The target is a rhodanese domain-containing protein from Wallemia: MNFVQYKDIKPLTEAPTEDKVLIDVREPNEVIQGSIPSSYNLPLSKFEHALDLDDAEFKNLYGFNNPASGNDHKRDSIFFCLSGKRAAIACDLATKRGIKNIHNYQGSYADWLANEQAREQKALD

The starting binder is a nanobody (VHH): QVQLQESGGGLVQAGGSLRLSCAASGSISSDSVTTWYRQAPGKQREWVATMDSDGDAFYASSVEGRFTLSRDNAKNTVYLQMNSLKPEDTAVYYCNLFSGGEQYWGQGTQVTVSS

Co-folded model of the target and the binder:
């Protein structure tokens, strides 16, 4: 498991690539109030069960390719939540499932909002 | 409306310790998150540590094992205990509170670590 920070996340929100996926593990009622752009929601409450789904069903429900699928040596999975706690649990669960290239966004959505607020204030000045 | 006040900064020799405080006044939701940032002259603001509403704490690799977050709920205050300080820890330290969907910032407190 590797740690990443806002500076690593911001470019992905501006130029998404298929080899990196941002995964919000918060519950849907949190996500409807806002999330990181270009991210996908896979709630921690559904995490283990979701990884056992076949690839077509996973893609249909969550909008991205199942990270537990075969041929995963090239894709980075970046987990975040509000503060980092749920993301750390998701990273541990993903590791137990044999998922590779796992990243934890330190500070998570709270950090994202703090940085975006600072950028927005600077732009208005 | 929430106001934050940082305190506890100062000048300390390398290897020393300081305890920063982030005291919040006003109405704070039960799901609040407190984060410490720091910014050295000419550098980008960097994430240091986060404490969630359950009291679980997470740290940047550069400070893990040396810095410890704690909280006094009765005082609405989060503390950052900084041990084994190094000159590269020299920065203005800022407290941020995410509460009720809003972000609040303190004014910052200077920490200077001399060699």
């Amino acid at each position: 498991m590797n740690f990443v920070q806002y500076k690593d996340i911001k470019p992905l929100t501006e130029a998404p690539t298929e080899d990196k996926v941002l995964i919000d593990v918060r519950e849907p009622n949190e996500v409807i109030q806002g999330s990181i752009p270009s991210s996908y929601n896979l709630p921690l409450s559904k995490f283990e069960h979701a990884l056992d789904l076949d690839d077509a069903e996973f893609k249909n429900l969550y909008g991205f390719n199942n990270p537990a699928s075969g041929n995963d040596h090239k894709r980075d999975s970046i987990f975040f939540c509000l503060s980092g706690k749920r993301a750390a649990i998701a990273c541990d669960l993903a590791t137990k499932r044999g998922i590779k290239n796992i990243h934890n966004y330190q500070g998570s959505y709270a950090d994202w909002l703090a940085n975006e607020q600072a950028r927005e204030q600077k732009a208005l000045d | 409306q929430v106001q934050l006040q940082e305190s506890g900064g100062g000048l300390v020799q390398a290897g020393g310790s300081l305890r920063l405080s982030c005291a919040a006044s006003g109405s704070i939701s039960s799901d609040s998150v407190t984060t410490w940032y720091r910014q050295a002259p000419g550098k980008q603001r960097e994430w240091v540590a986060t404490m969630d509403s359950d009291g679980d704490a997470f740290y940047a690799s550069s400070v893990e094992g040396r810095f410890t977050l704690s909280r006094d709920n009765a005082k609405n205050t989060v503390y950052l205990q900084m041990n084994s300080l190094k000159p590269e820890d020299t920065a203005v330290y800022y407290c941020n509170l995410f509460s009720g969907g809003e972000q609040y910032w303190g004014q910052g407190t200077q920490v200077t670590v001399s060699s």

The site combines target loops, including L82 to K85, Q106 and G107, with a helix that runs through A110 to Q117. On the loop side, binder D54 and D56 form salt bridges with target K85, binder F58 lies against G84 and K85, and binder W47 covers Q106 and G107. Binder V33 and F98 share the target's nonpolar patch of L82, A110 and L113, while binder Y37, Q103 and W105 line the helix.

Residues are numbered sequentially along each chain, not by an antibody scheme. All structures and effects on binding here come from a computer model, not from measurement. Each candidate is made from, and compared with, the best design so far, called the baseline.

## Candidate 1: Y59N

Y59N in CDR2 leaves predicted binding about the same, and the baseline stays. Binder Y59 makes a backbone hydrogen bond to target Q106, whereas N59 only grazes that residue. Neither the ring nor this bond seems to contribute much here.

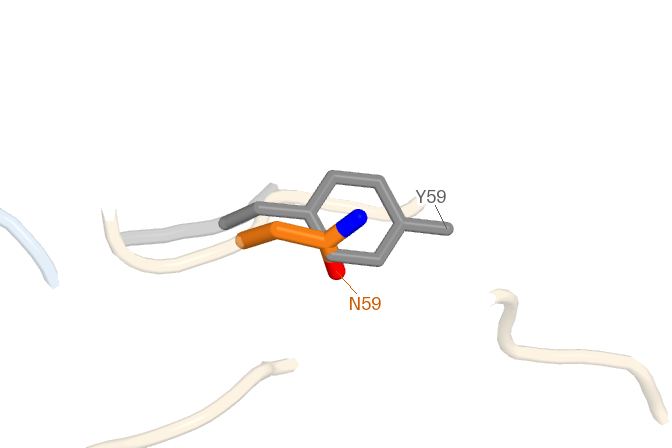
Y59N is shown with the old side chain in gray and the new in orange; target residues, blue in other close-ups, are too distant to be drawn. The close-ups each come from a single predicted structure, whose polar contacts are dashed; the text counts only contacts that most of the models share.

## Candidate 2: D54P/F58I

With D54P/F58I, both in CDR2, the nanobody is predicted to bind about as tightly as before, and the pair is not kept. Proline gives up the salt bridge to target K85. Isoleucine still meets target G84 but no longer K85, and binder Q103 stops resting against target Q117. These contacts may be dispensable, or the two mutations may offset each other.

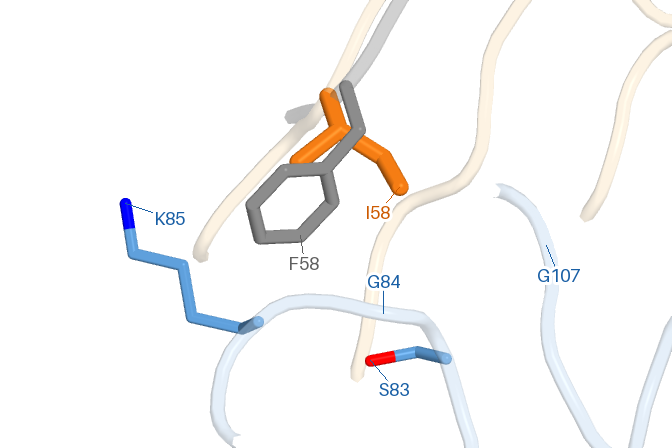
F58I is shown with target S83, G84, K85 and G107.

## Candidate 3: D56Q/F98W

D56Q/F98W, spanning CDR2 and CDR3, is predicted to bind far more weakly and is dropped. The model cannot place this binder reliably, so its contacts are unknown. Glutamine removes a charge that pairs with target K85, and tryptophan may be too large for the spot F98 fills against target L82 and L113. The two effects cannot be separated.

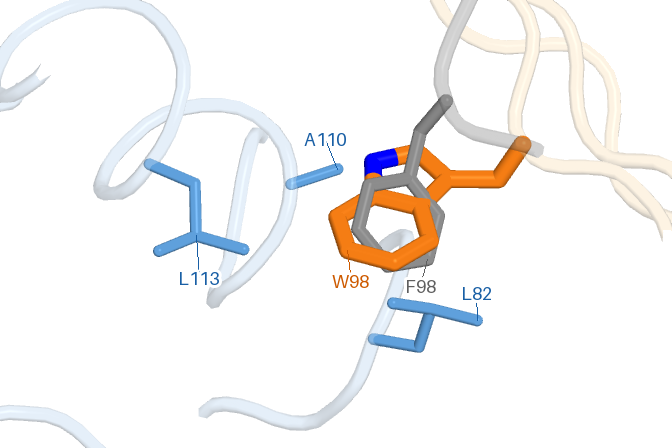
F98W is shown with target L82, A110 and L113.

## Candidate 4: N96T

N96T, at the base of CDR3, is predicted to bind far more tightly and becomes the baseline. Asparagine only brushes target A114, and threonine has no consistent contact, but binder Q103 gains a backbone hydrogen bond to target Q117. The benefit is probably indirect: threonine favors extended backbone shapes and may help position CDR3 along the helix.

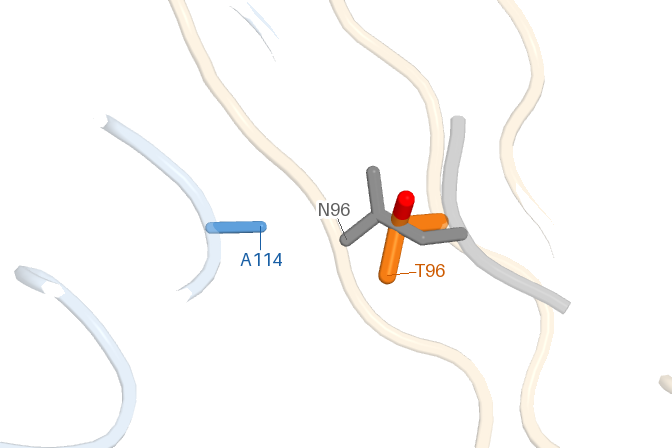
N96T appears with target A114.

## Candidate 5: Y59M/T96R

Combining Y59M/T96R gives a design predicted to bind much more weakly, so it is set aside. In the baseline, binder Y59 just reaches target Q106 and binder T96 has no lasting contact. The mutant has no dependable modelled placement. A long, charged arginine could disturb the base of CDR3, though this pair does not isolate it.

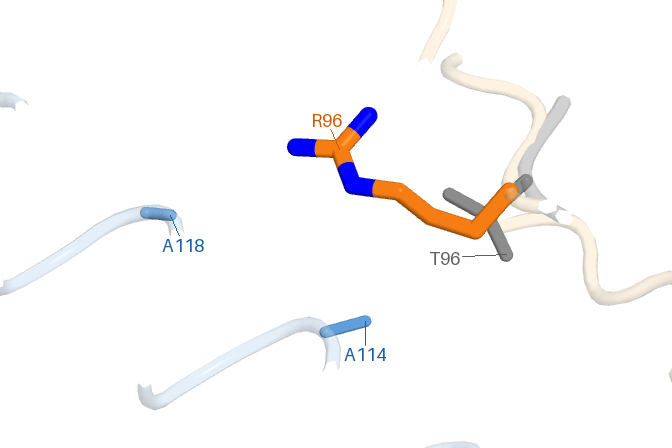
T96R appears with target A114 and A118.

## Candidate 6: D52E

Predicted binding falls sharply with D52E in CDR2, and aspartate stays. Binder D52 sits at the edge of contact with target S83 and K85. The longer glutamate presses against both and hydrogen-bonds to S83, while binder V33 loses target A110. The extra length may nudge the binder off the nonpolar patch, costing more than the new contacts return.

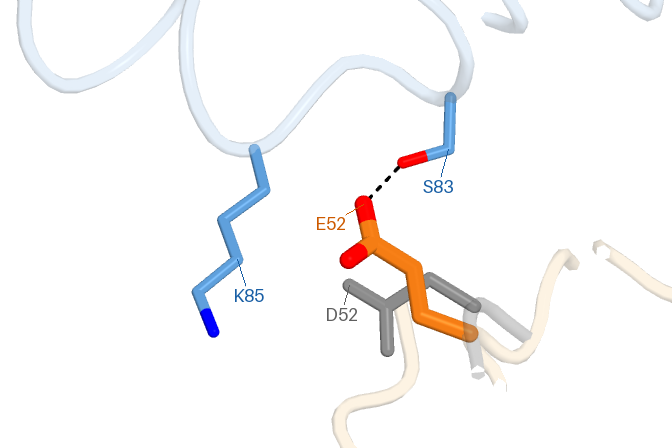
D52E is drawn with target S83 and K85.

## Candidate 7: G101L

G101L in CDR3 is also predicted to bind far more weakly and is discarded. Glycine lightly touches target L113, whereas leucine meets target Q33, outside the main site. Glycine permits backbone angles that other residues resist, so the loop may need it to turn properly.

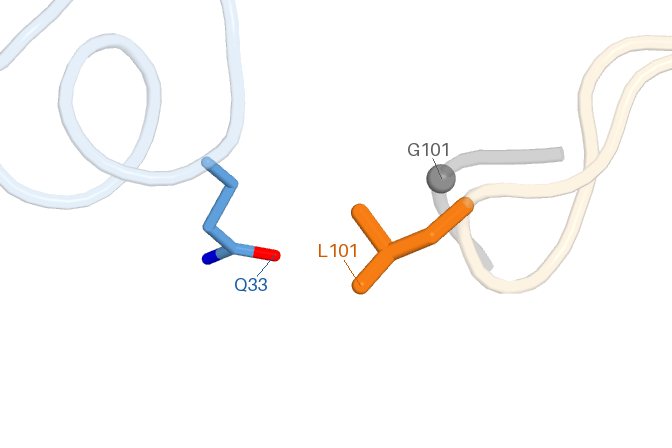
G101L is drawn with target Q33.

## Candidate 8: T96M

With T96M, the nanobody is expected to bind much more weakly, and threonine is retained. T96 has no regular target partner, yet replacing it leaves the model without a reliable complex. Methionine is uncharged, which suggests that length alone can be a problem at this position.

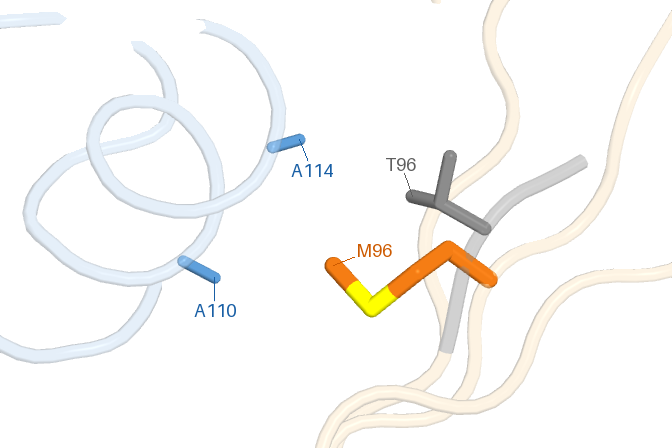
T96M is shown with target A110 and A114.

## Candidate 9: D56S

D56S in CDR2 is predicted to bind more tightly and joins N96T in the baseline. Serine gives up aspartate's packing and salt bridge with target K85, keeping only a glancing contact. Meanwhile, binder D52 settles against target S83 and hydrogen-bonds to it, and binder D54 now packs against K85. Removing one of three closely spaced aspartates may let the other two sit better.

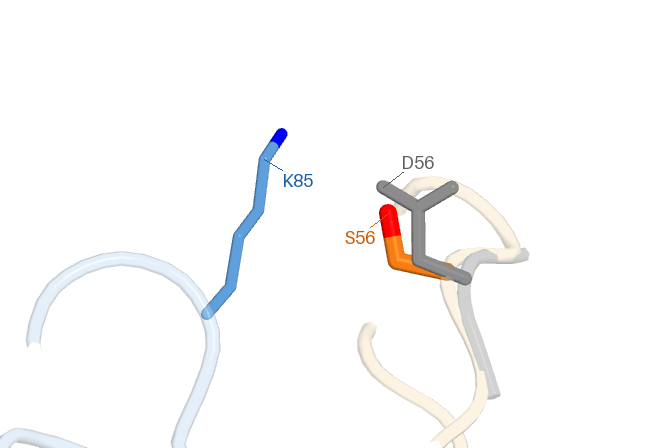
D56S is shown with target K85.

## Candidate 10: Y59F

Y59F makes no appreciable difference to predicted binding and is not carried forward. Both residues merely skim target Q106, so the tyrosine hydroxyl appears to add little.

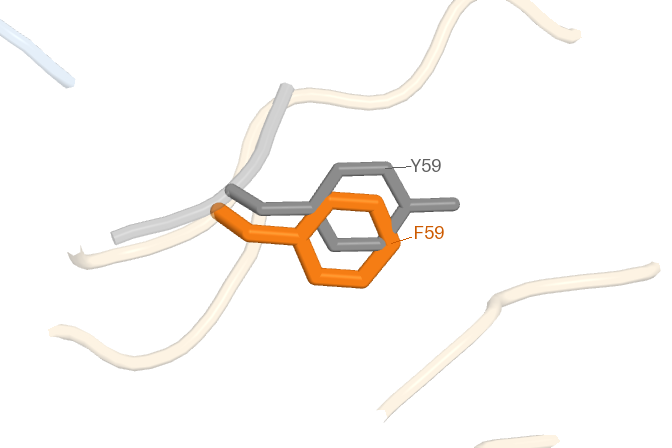
Y59F appears with no target residue near enough to draw.

## Candidate 11: F58V/F98L

The double mutant F58V/F98L is predicted to bind more weakly, leaving the baseline unchanged. Valine keeps the contacts with target G84 and K85, while leucine holds target L113 but trades L82 for A110. Binder V33 loses target S83 and A110, and binder S56 replaces D54 in packing against target K85. Leucine may fill the nonpolar patch less well than a flat ring, but either mutation could be responsible.

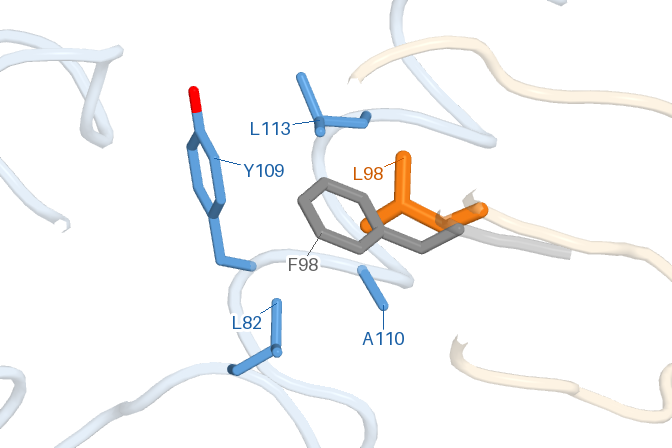
F98L appears with target L82, Y109, A110 and L113.

## Candidate 12: D31W

D31W in CDR1 brings a large drop in predicted binding and is rejected. Aspartate makes marginal contact with target L82, and tryptophan finds no stable partner. The contacts do not explain a loss of this size.

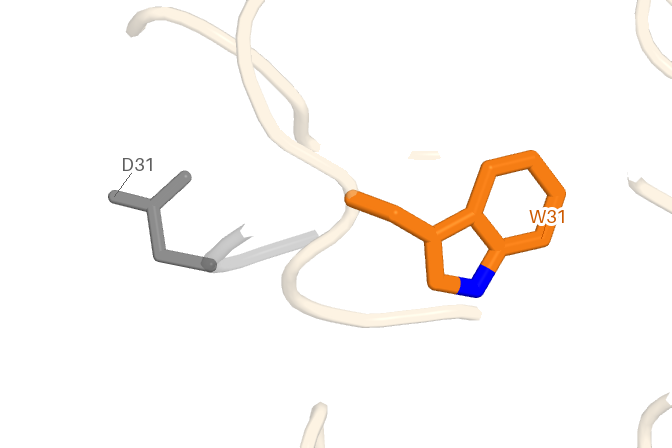
D31W is shown with the old binder laid onto the new pose and no target residue close enough to draw.

## Candidate 13: V33T

V33T, also in CDR1, is predicted to bind far more weakly, so valine stays. V33 nestles among target L82, S83 and A110, while the threonine variant cannot be placed with confidence. The two side chains have nearly the same shape, with a hydroxyl replacing a methyl group. The likely cost is putting that polar group into a largely nonpolar spot.

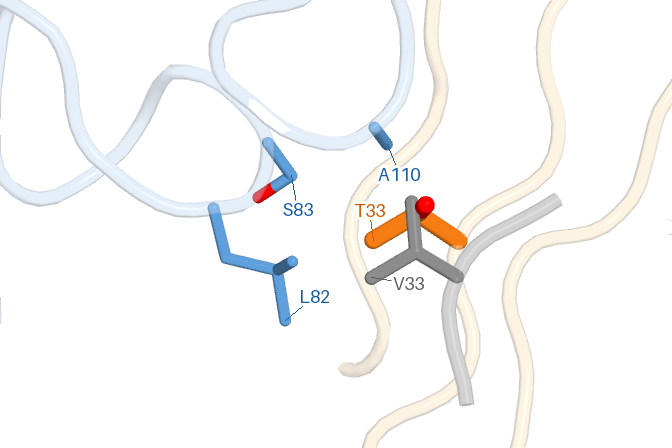
V33T is drawn with target L82, S83 and A110.

## Candidate 14: F98I

Carrying F98I, the nanobody is predicted to bind much more weakly, and the mutation is dropped. Phenylalanine spans target L82 and L113, but isoleucine reaches only A110. Binder V33 loses A110, and the baseline's hydrogen bonds from binder R45 to target N115 and from binder Q103 to target Q117 disappear. The ring seems to help seat the surrounding interface.

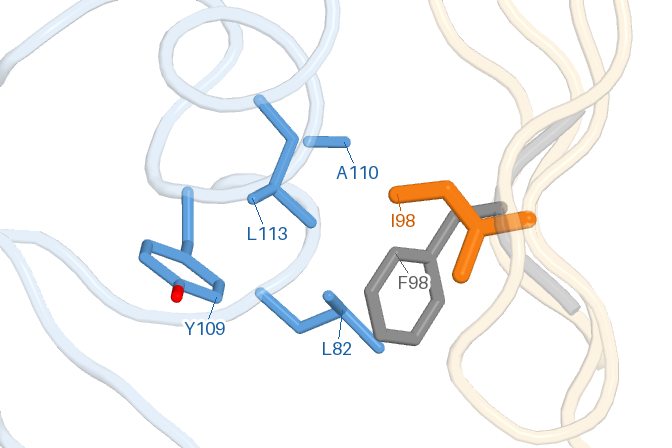
F98I is drawn with target L82, Y109, A110 and L113.

## Candidate 15: D31Y

D31Y is predicted to bind far more weakly and is not kept. Tyrosine lies against target L82, which aspartate hardly reaches, so the contacts do not account for the result. Taken with D31W, it suggests that CDR1 either benefits from the aspartate or accommodates a large ring poorly here.

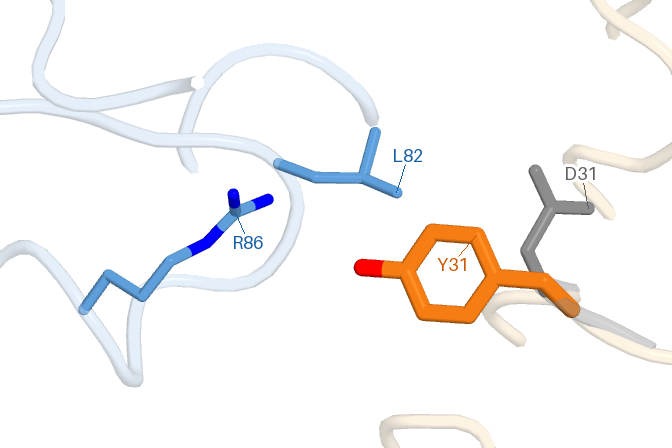
D31Y is shown with target L82 and R86.

## Candidate 16: V33F/T96N

Predicted binding weakens with V33F/T96N, and the baseline holds. F33 meets target L82, S83 and A110, as valine does, while N96 loses the faint touch that T96 now has on target A114. Binder Y59 gains a backbone hydrogen bond to target Q106, and binder F98 adds target A110. However, binder Y37 stops packing against target D111 and A114, and binder R45 loses its bond to target N115. Reversing the favorable N96T could explain the decline, so the effect of V33F remains open.

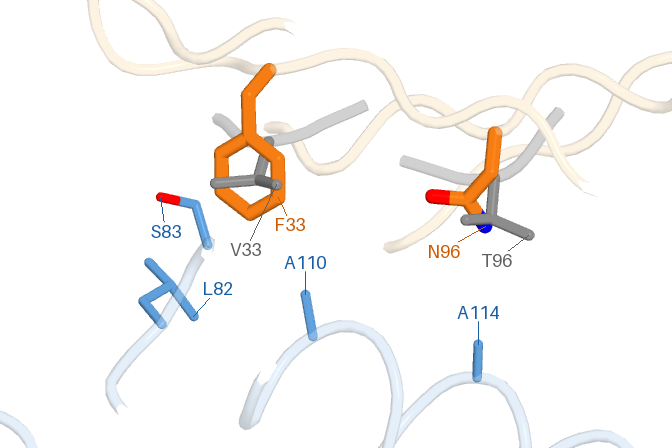
V33F/T96N is shown with target L82, S83, A110 and A114.

## Candidate 17: S56F/F58D

S56F/F58D in CDR2 is predicted to bind more tightly and becomes the baseline. Where serine only grazes target K85, F56 lies across S83, G84 and K85. D58 gives up the old ring's contacts with G84 and K85 and hydrogen-bonds to target Q106. Binder Y59 gains a backbone bond to Q106, binder W105 reaches target A118, and binder D54 loses its packing against K85 but keeps the salt bridge. The pair appears to move the ring to a spot where it covers more of the target loop, freeing position 58 for a polar contact. Neither mutation can be credited alone.

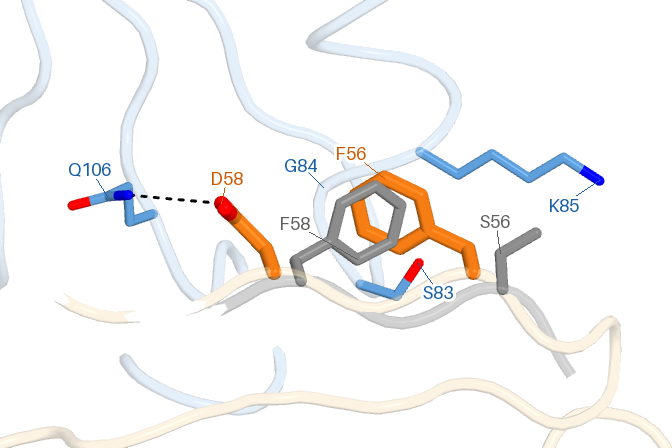
S56F/F58D is shown with target S83, G84, K85 and Q106.

## The final design

The best design carries N96T/D56F/F58D relative to the start and is predicted to bind far more tightly, with a confidently modelled interface.

Its sequence is: QVQLQESGGGLVQAGGSLRLSCAASGSISSDSVTTWYRQAPGKQREWVATMDSDGFADYASSVEGRFTLSRDNAKNTVYLQMNSLKPEDTAVYYCTLFSGGEQYWGQGTQVTVSS

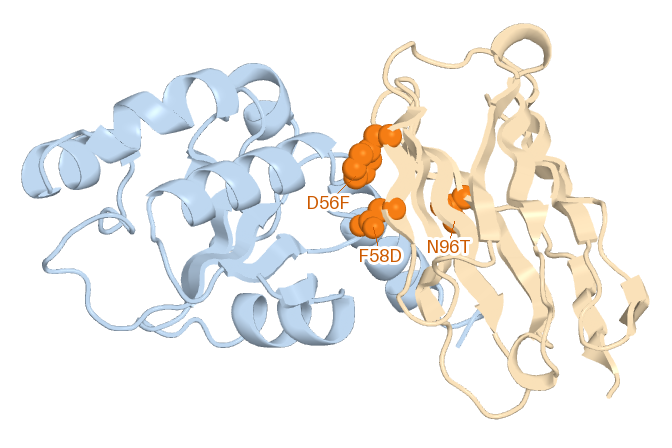
The whole final complex is shown with the target in pale blue, the binder in pale orange and the side chains that differ from the start as orange spheres.

## What this target wants

The predictions favor a closely fitted nonpolar center, with binder V33 against target L82, S83 and A110, and binder F98 across target L82 and L113. Along the target helix, binder Y37 hydrogen-bonds to D111 and binder R45 to N115, while binder Q103 and W105 both bond to Q117. Binder W47 covers target Q106 and G107. These five binder residues are never mutated, so their importance is inferred from contacts alone.

In CDR2, the favored arrangement pairs an aromatic ring at 56, over target S83 to K85, with aspartate at 58 facing target Q106. A short aspartate at 52 suits target S83. Target K85 does not appear to need two salt bridges, and binder position 59 accepts asparagine or phenylalanine. In CDR3, the predictions favor threonine at 96 and glycine at 101, probably for the shape they give the loop.

They argue against a polar threonine at binder position 33, isoleucine at 98, glutamate at 52, long side chains at 96, leucine at 101 and large aromatics at 31. Several of these add contacts yet weaken predicted binding, so a new contact is best judged by what happens to the whole interface.